# Substitutions in a helical minibinder against RuvC

The starting design was a 72-residue minibinder, two helices joined by an aspartate-rich loop, set against the bacterial Holliday junction resolvase RuvC.

Target sequence: MILGISTTKSAVVIAETKGAGDKFVITAIRPIPFQVRSGDDLAELLQSLITLFDRKSKGAGSVIALLKCSSGRFGSCLEAIKGEAMIELAALQRGLRVVKVAPQSLKKTLGCATDQKWRARAGELFNSDGKRPNWSKGAAGAVAVAFKVAGE

Starting design: QSAEERLERLERLALRIFMRSAMEYYLEDKKNAKSGDGDGDDGDKPISEAEFREFMEEALKEFRADLEALRQ

Backbone model:
């Protein structure tokens, strides 16, 4: 099982997936509400992640695929970096391997056409009917990063 | 190992992860500004190394305060 994770301003979005390539299946998309207003928010996030990882990591070889923030400005990623630290900490506490992925590497994996944005291509592959929840709010990234790590 | 010692180790580990991630983002931001492959426009000026160090001092101070909540 791969847990693909993408952090937005207001949520940590987790895609639960199985298989790879043509056998790749998305079994759930789960937003965890998250906004850093105080350390209590980080503590709540950490506990939610530990609880989720305990529940979902029963199989050997479970991996966390973490999509790095790509806002383009360092200062605007600070809250994402705090959230990512909680994700990595929770994974460490549960003995899960974390694979971090830069968003620009997704173009090749998804087979983007010339000048095609990777989010658009992910939609073609994994959300063609437009019905997946939170697609534009982190889920596309969570699914795409899981797909990349699953194929490795 | 006492519960307090475990929480102190957890805090140090969280800080180390945060610092490494921040350095990775800084280096990527610098590279993207040079290539022009960033997301924004006028807000994409790369920060200097001195500005990054100053920012990181404040960010680490803030994150340490945030992590006190883990001790409850």
């Amino acid at each position: 099982m791969i847990l693909g994770i993408s952090t937005t301003k207001s949520a940590v979005v987790i895609a639960e997936t199985k298989g790879a390539g043509d056998k790749f299946v998305i079994t759930a998309i789960r937003p965890i509400p998250f906004q850093v207003r105080s350390g209590d928010d980080l503590a709540e996030l950490l506990q939610s992640l530990i609880t989720l990882f305990d529940r979902k990591s029963k199989g050997a070889g479970s991996v966390i695929a973490l999509l790095k923030c790509s806002s383009g400005r360092f200062g605007s990623c600070l809250e994402a970096i705090k959230g990512e630290a909680m994700i990595e900490l929770a994974a460490l506490q549960r003995g899960l391997r974390v694979v971090k992925v830069a968003p620009q590497s997704l173009k090749k994996t998804l087979g983007c056409a010339t000048d095609q944005k990777w989010r658009a291509r992910a939609g073609e592959l994994f959300n063609s009917d437009g019905k997946r929840p939170n697609w534009s709010k982190g889920a596309a990234g969570a699914v795409a990063v899981a797909f990349k790590v699953a194929g490795e | 190992q006492s519960a307090e010692e475990r929480l102190e180790r957890l805090e140090r580990l969280a800080l180390r992860i945060f610092m490494r991630s921040a350095m990775e983002y800084y280096l990527e931001d610098k590279k993207n500004a040079k290539s022009g492959d960033g997301d924004g426009d006028d807000g994409d000026k790369p920060i200097s190394e001195a500005e990054f160090r100053e920012f990181m001092e404040e960010a680490l101070k803030e994150f340490r305060a945030d992590l006190e909540a883990l001790r409850q």

Every structure and binding effect described here was computed rather than measured.

The binder's first helix laid L10, L13, I17, F18 and Y25 along the target's helical surface from F74 to Q93, while its E24 and E28 paired with target K100 and K68. The second helix brought F52 and F55 against target F74, E62 and D66 against target K82, and F63 and L70 against a patch around target L42 and L46.

## Round 1: Y to W at position 25, L to F at position 70

Binder Y25 lay against target F74, C77 and I81, among others, and hydrogen-bonded to E84 and the C69 backbone. Binder L70 touched target A43 and L46. Predicted binding after these substitutions was better than that of the starting design, and the variant became the running best.

W25 traded the tyrosine's hydrogen bonds for one to the target's S71 backbone and reached R73, while F70 added target L42 and M86. The larger rings probably covered more nonpolar surface, though neither could be credited alone.

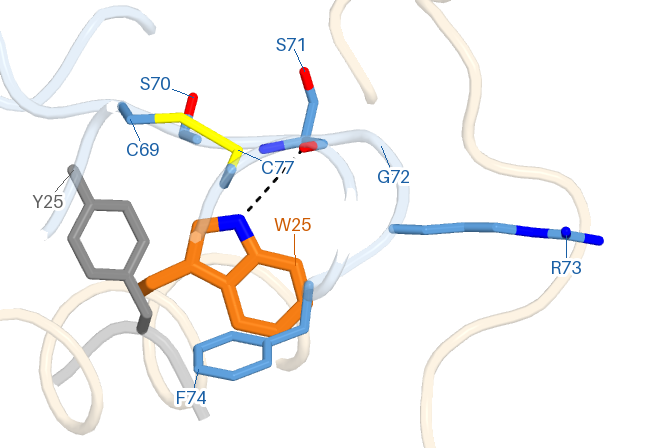
Y to W at position 25 near target S71, R73, F74 and C77, with the old side chain gray, the new one orange and target residues blue. Dashes in these pictures mark polar contacts in a single prediction; only those that persist from model to model count as bonds in the text.

## Round 2: S to R at position 21, E to D at position 24

Binder S21 hydrogen-bonded to target K68 and E88, and binder E24 formed salt bridges with target K68 and K100. Following the substitutions, predicted binding was greatly reduced.

R21 paired with target E84 but also lay against K68, and the shorter D24 lost target K100. A bulky cation beside a lysine, together with the acid's reduced reach, may have outweighed the new pairing.

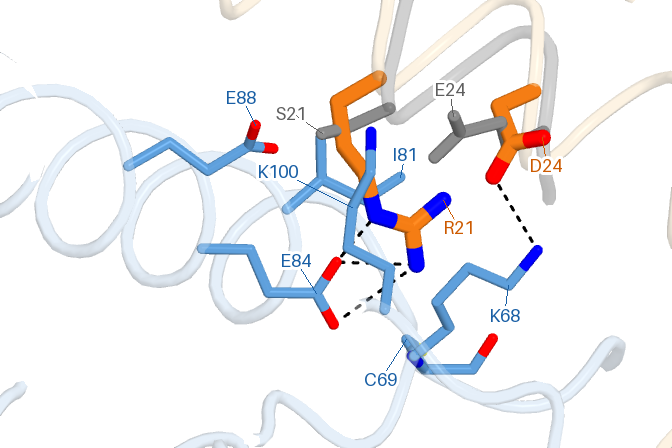
S to R at position 21 and E to D at position 24, with target K68, E84, E88 and K100.

## Round 3: F to L at position 52, F to Y at position 55

Both phenylalanines rested on target F74. Introduced into the binder, the substitutions gave a modelled affinity that was severely compromised.

L52 made no lasting contact, and Y55 only grazed target F74 and L78. Loss of the aromatic cover around F74 was the likely cause, with each substitution's share unresolved.

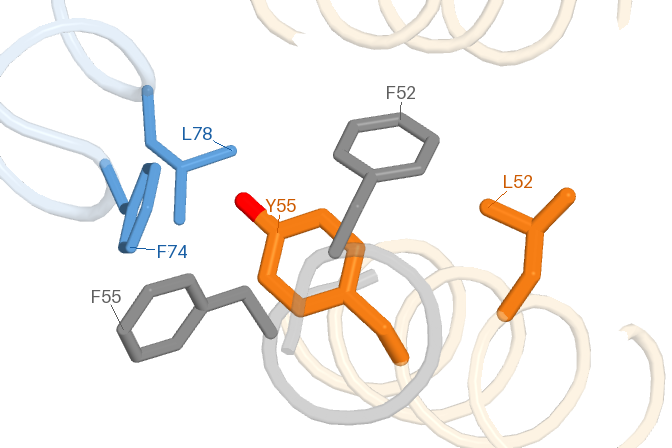
F to L at position 52 and F to Y at position 55, with target F74 and L78.

## Round 4: D to E at position 37, E to A at position 62

D37, in the binder's loop, formed a salt bridge with target K107, as binder E62 did with target K82. The prediction for this pair was a large regression from the running best.

Neither new residue held a contact with the target. Alanine removed a charge, while glutamate kept one but apparently placed it poorly. Either lost bridge could have contributed.

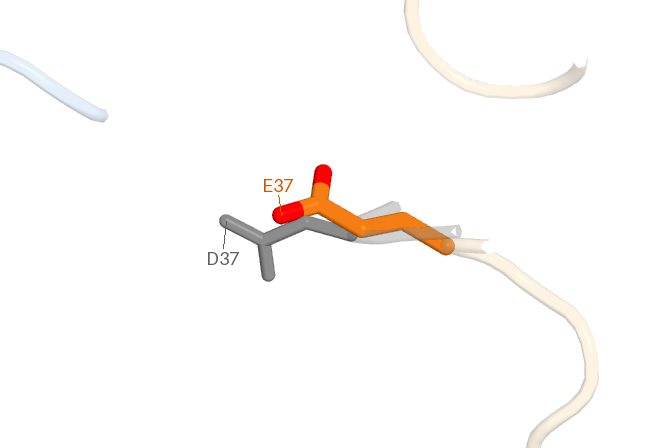
D to E at position 37, with the old binder laid onto the new pose and no target residue near enough to draw.

## Round 5: L to A at position 10, E to Q at position 62

Binder L10 sat against target L89, and binder E62 paired with target K82. Computed binding after the substitutions was far worse than that of the running best.

A10 scarcely reached target L89 and Q93, and Q62 only brushed target K82. Shortening the leucine plausibly loosened this end of the first helix, although a salt bridge disappeared at the same time.

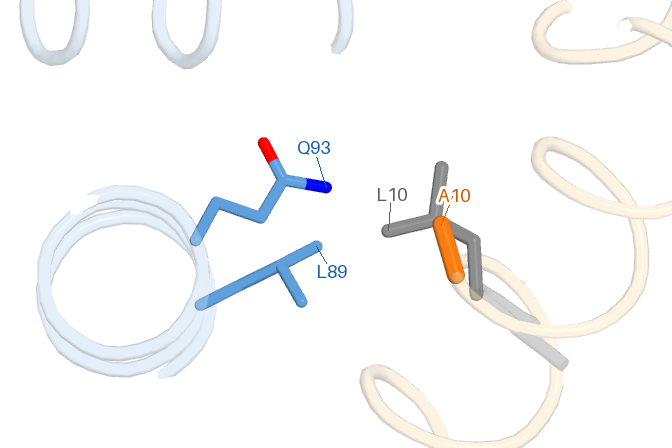
L to A at position 10, with target L89 and Q93.

## Round 6: W to L at position 25, M to T at position 56

Binder W25 hydrogen-bonded to the target's S71 backbone and touched R73, F74, C77 and I81. Binder M56 also met target F74. Following these changes, modelled binding was sharply reduced.

L25 kept target F74, C77 and I81 but lost R73 and the hydrogen bond, which a leucine side chain cannot donate. T56 made only glancing contact. Both smaller residues probably left the region around target F74 less well covered.

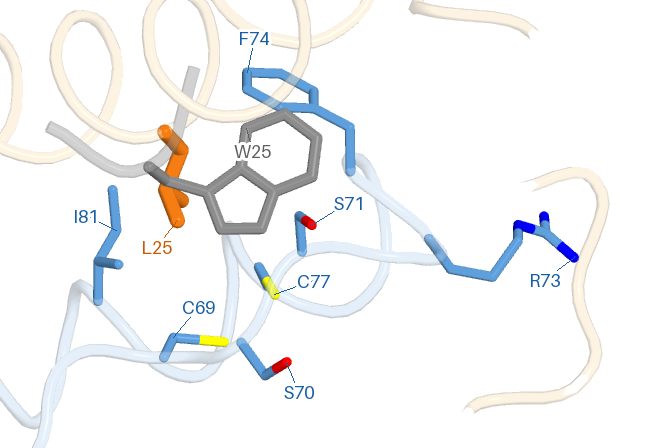
W to L at position 25, with target S71, R73, F74, C77 and I81.

## Round 7: E to Y at position 28, D to Y at position 66

Binder E28 touched target A102, while binder D66 lay on target G39 and L42 and paired with K82. The tyrosines gave a predicted affinity that was heavily compromised.

Y28 reached target S70 and S71 and hydrogen-bonded to Q104, and Y66 spread onto target A43 and L46. However, the bridge to target K82 vanished, as did that between binder E24 and target K68. The added contact apparently could not replace acids facing a lysine-rich surface.

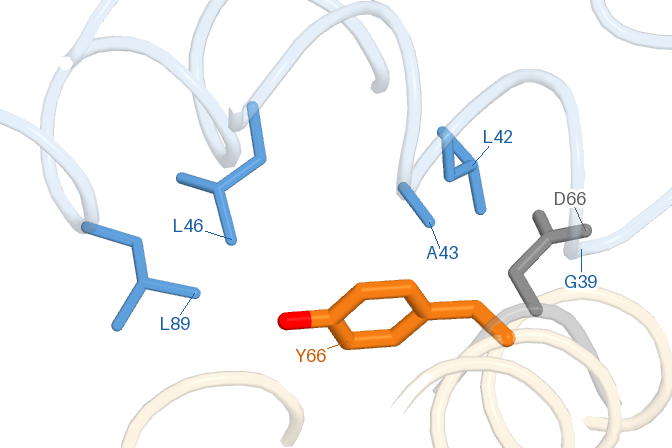
D to Y at position 66, with target G39, L42, A43 and L46 and the old binder laid onto the new pose.

## Round 8: I to F at position 17, D to E at position 66

Binder I17 touched target A85, E88 and L89, and binder D66 met target G39, L42 and K82. This pair was a predicted improvement on the running best and was carried forward alongside W25 and F70.

F17 kept its predecessor's contacts and added target L92. E66 retained the salt bridge to target K82 and added V36. Each extended its reach while preserving its nonpolar or acidic character, a likely basis for their joint gain.

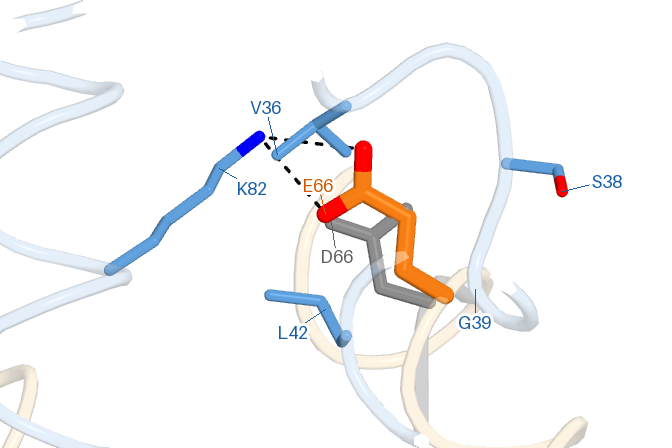
D to E at position 66, with target V36, G39, L42 and K82.

## Round 9: S to L at position 21, G to D at position 40

Binder S21 now hydrogen-bonded to target E84 and K100, while binder G40 had no regular partner. Expected binding after the substitutions was worse than that of the running best.

L21 leaned on target E84 and A85 without those hydrogen bonds, and binder D40 touched target K117. As in round 2, the charged surroundings of position 21 seemed to suit a small polar residue, though neither round isolated it.

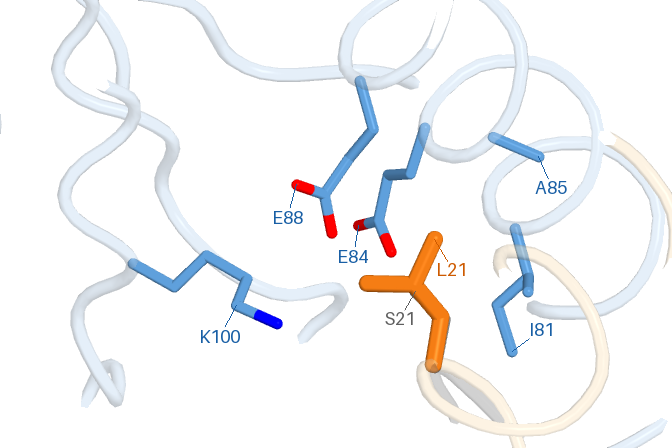
S to L at position 21, with target E84, A85, E88 and K100.

## Round 10: R to Q at position 20, F to W at position 63

Binder R20 only skimmed target K100, and binder F63 rested against target L42 and K82. Following the substitutions, computed binding was reduced.

Q20 remained marginal, while W63 added target A85 and M86. Binder S21 also exchanged its hydrogen bond to target K100 for one to K68. These contacts did not explain the decline.

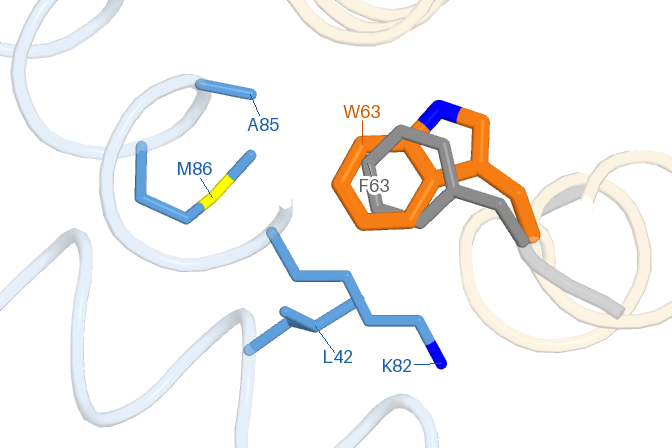
F to W at position 63, with target L42, K82, A85 and M86.

## Round 11: R to I at position 20, A to F at position 22

Binder R20 had only faint contact with target K100, and binder A22 sat against target F74. Introduced together, the substitutions lowered the predicted affinity.

I20 stayed peripheral, and F22 met target I81 instead of F74. The ring may have been too large for the alanine's place, although removing R20, common to this round and the previous one, could also have mattered.

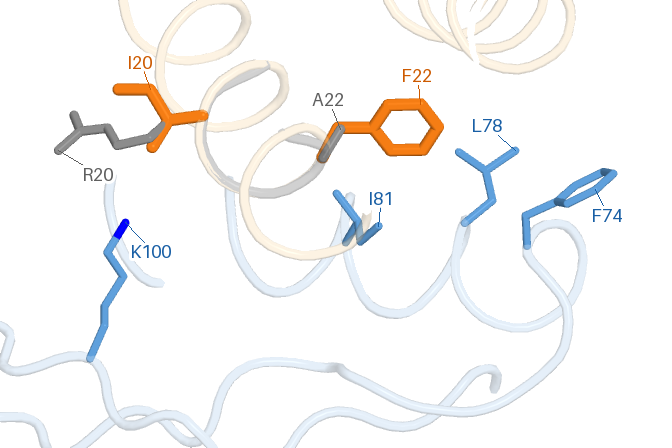
A to F at position 22 and R to I at position 20, with target F74, L78, I81 and K100.

## Round 12: F to E at position 18, A to I at position 59

Binder F18 covered target L78, I81 and K82, and binder A59 also touched target L78. The computed result was a steep regression from the running best.

The variant could not be placed reliably on the target, so its contacts were unknown. Burying a charge in a largely nonpolar patch, crowding it with isoleucine, or both could have disrupted the fit.

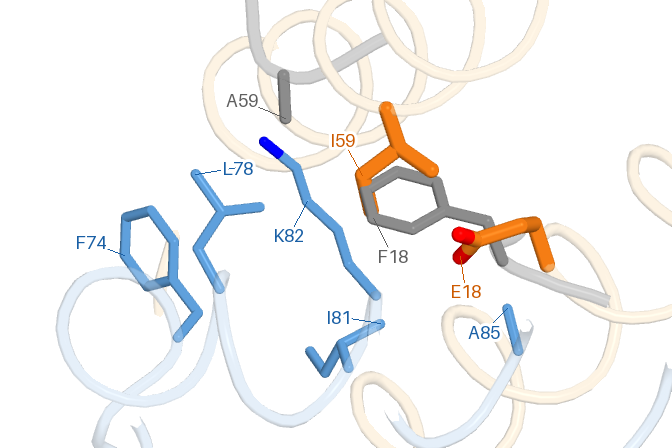
F to E at position 18 and A to I at position 59, with target L78, I81 and K82.

## Round 13: F to L at position 63, F to M at position 70

Binder F63 touched target L42 and K82, and binder F70 spanned target L42, A43, L46 and M86. Modelled binding after the substitutions was weaker than that of the running best.

L63 hardly reached target L42. M70 met target G39, L42 and A43 but lost L46 and M86, suggesting that the phenyl rings filled this patch better than the aliphatic pair.

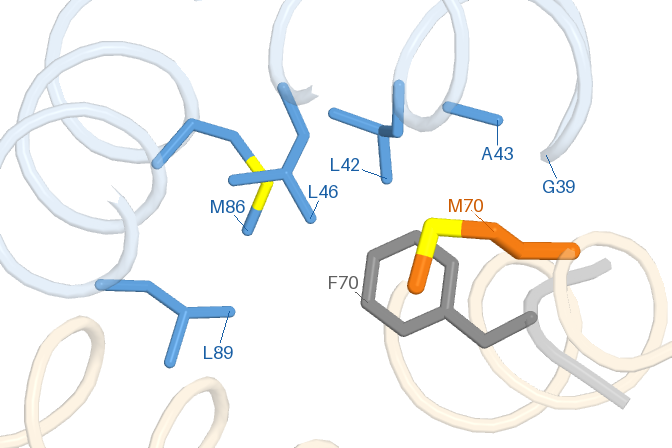
F to M at position 70, with target G39, L42, A43, L46 and M86.

## Round 14: W to M at position 25, D to V at position 44

Binder W25 bonded to the target's S71 backbone and lay against R73, F74, C77 and I81, while binder D44 had no persistent contact. Following the substitutions, predicted binding was reduced.

M25 kept the nonpolar contacts and added target C69, but lost R73 and the hydrogen bond. V44 stayed unengaged, making loss of the indole the likelier cause, consistent with round 6.

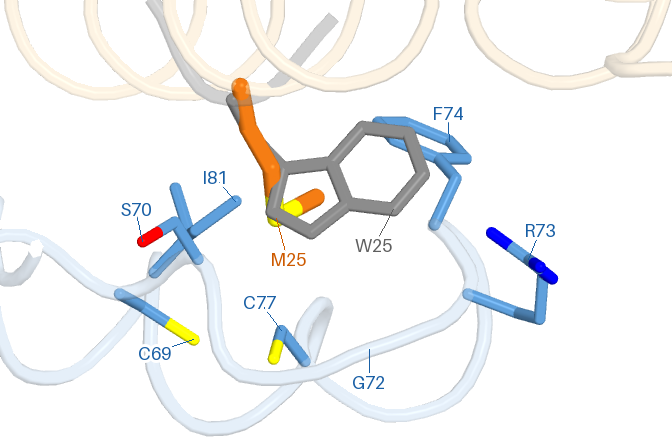
W to M at position 25, with target C69, R73, F74, C77 and I81.

## Round 15: F to Y at position 17, F to M at position 52

Binder F17 lay across target A85, E88, L89 and L92, and binder F52 met target F74. The substitutions gave a computed affinity that was compromised.

Both new residues kept the same partners, so the contacts offered no clear explanation. A partly buried hydroxyl or a more flexible side chain beside target F74 might have carried a cost.

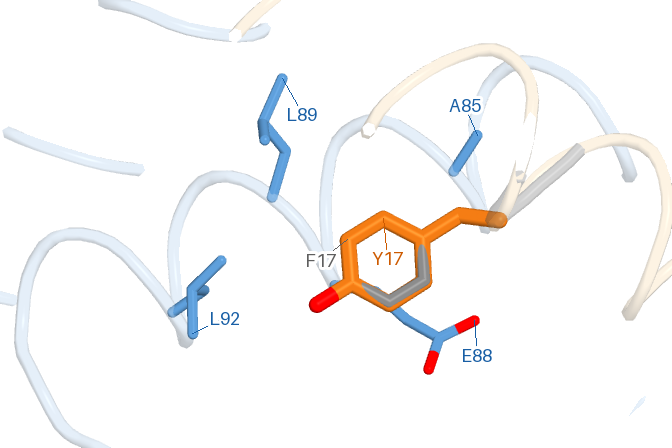
F to Y at position 17, with target A85, E88, L89 and L92.

## Round 16: D to N at position 42, F to Y at position 70

Binder D42 grazed target R73, and binder F70 sat among target L42, A43, L46 and M86. In the prediction, this variant fell behind the running best.

N42 had no stable partner, and Y70 touched only target G39 and A43. The hydroxyl probably disfavored the nonpolar patch and displaced the ring from it.

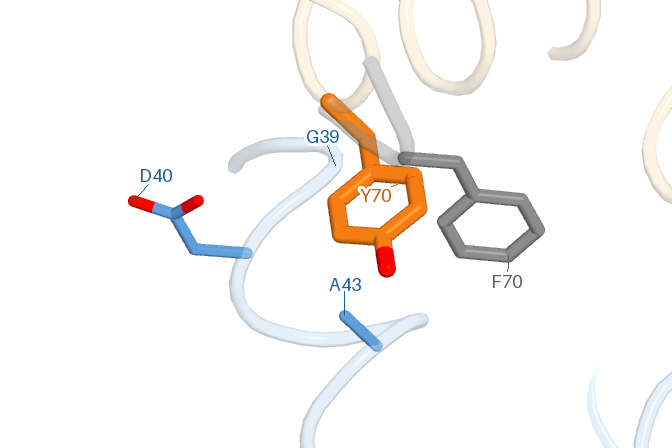
F to Y at position 70, with target G39, D40 and A43 and the old binder laid onto the new pose.

## Round 17: D to Y at position 44, E to Q at position 62

Binder D44 had no consistent partner, and binder E62 formed a salt bridge with target K82. Predicted binding after the substitutions was on par with that of the running best, which was retained.

Y44 brushed target G72 and R73, and Q62 hydrogen-bonded to target K82. A neutral polar partner thus seemed adequate here. That pointed toward the shortened L10 as the main liability in round 5, although the backgrounds differed.

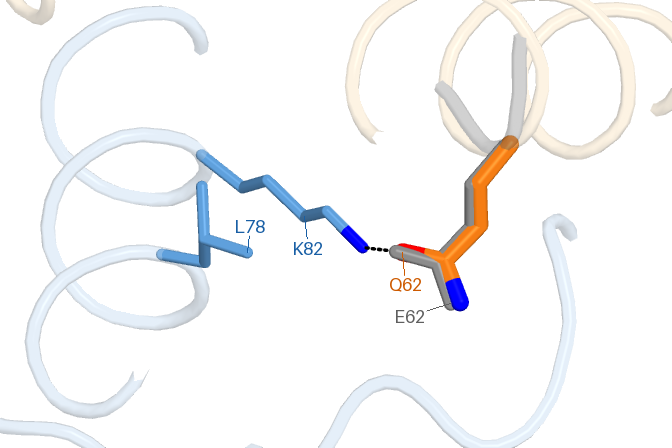
E to Q at position 62, with target L78 and K82.

## Round 18: F to Q at position 52, E to K at position 66

Binder F52 rested on target F74, while binder E66 touched target V36, G39 and L42 and paired with K82. Following the substitutions, expected binding was drastically reduced.

No trustworthy arrangement of the complex emerged. Lysine would plausibly repel target K82, and glutamine would cover target F74 poorly, but their effects could not be separated.

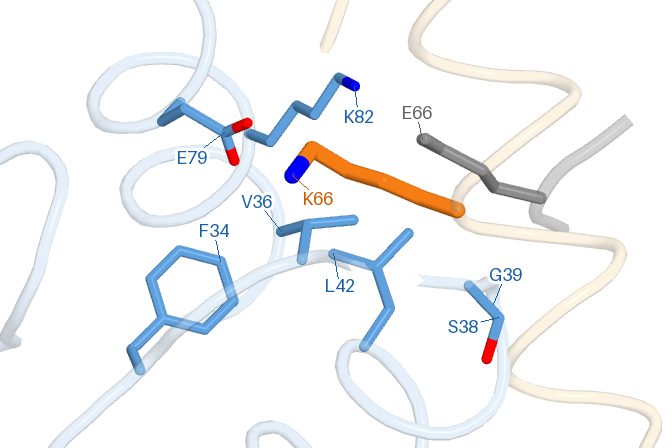
E to K at position 66, with target V36, G39, L42 and K82 and the variant laid onto the earlier design's pose.

## The final design and what the target favored

The best design overall came from round 8. It carried I to F at position 17, Y to W at position 25, D to E at position 66 and L to F at position 70. Its predicted binding was far better than the starting design's, and its interface was modelled with confidence.

Final design: QSAEERLERLERLALRFFMRSAMEWYLEDKKNAKSGDGDGDDGDKPISEAEFREFMEEALKEFRAELEAFRQ

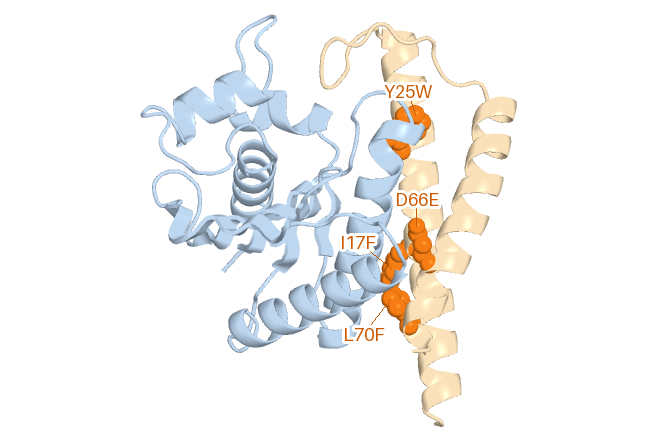
The final complex, with the target pale blue, the binder pale orange and side chains that differ from the start as orange spheres.

The predictions favored a largely aromatic binding face. On the binder's first helix, that meant leucine at 10 and phenylalanine at 17 near target L89, phenylalanine at 18 over target L78 and I81, and tryptophan at 25 to combine packing with a hydrogen bond to the target's S71 backbone. On the second, it meant phenylalanines at 52 and 55 around target F74, and at 63 and 70 around target L42.

Around that face, they favored small residues at binder positions 21 and 22, and acids at 24, 37 and 66 facing target K100, K107 and K82, respectively. Position 62 appeared able to accept glutamine when it still bonded to target K82.

Designs fared worse in the predictions when they shrank the nonpolar anchors, added hydroxyls to the phenyl rings, enlarged positions 21, 22 or 63, put a charge at 18 or gave up the acid at 66. Because all substitutions came in pairs, these preferences for individual positions remained inferences.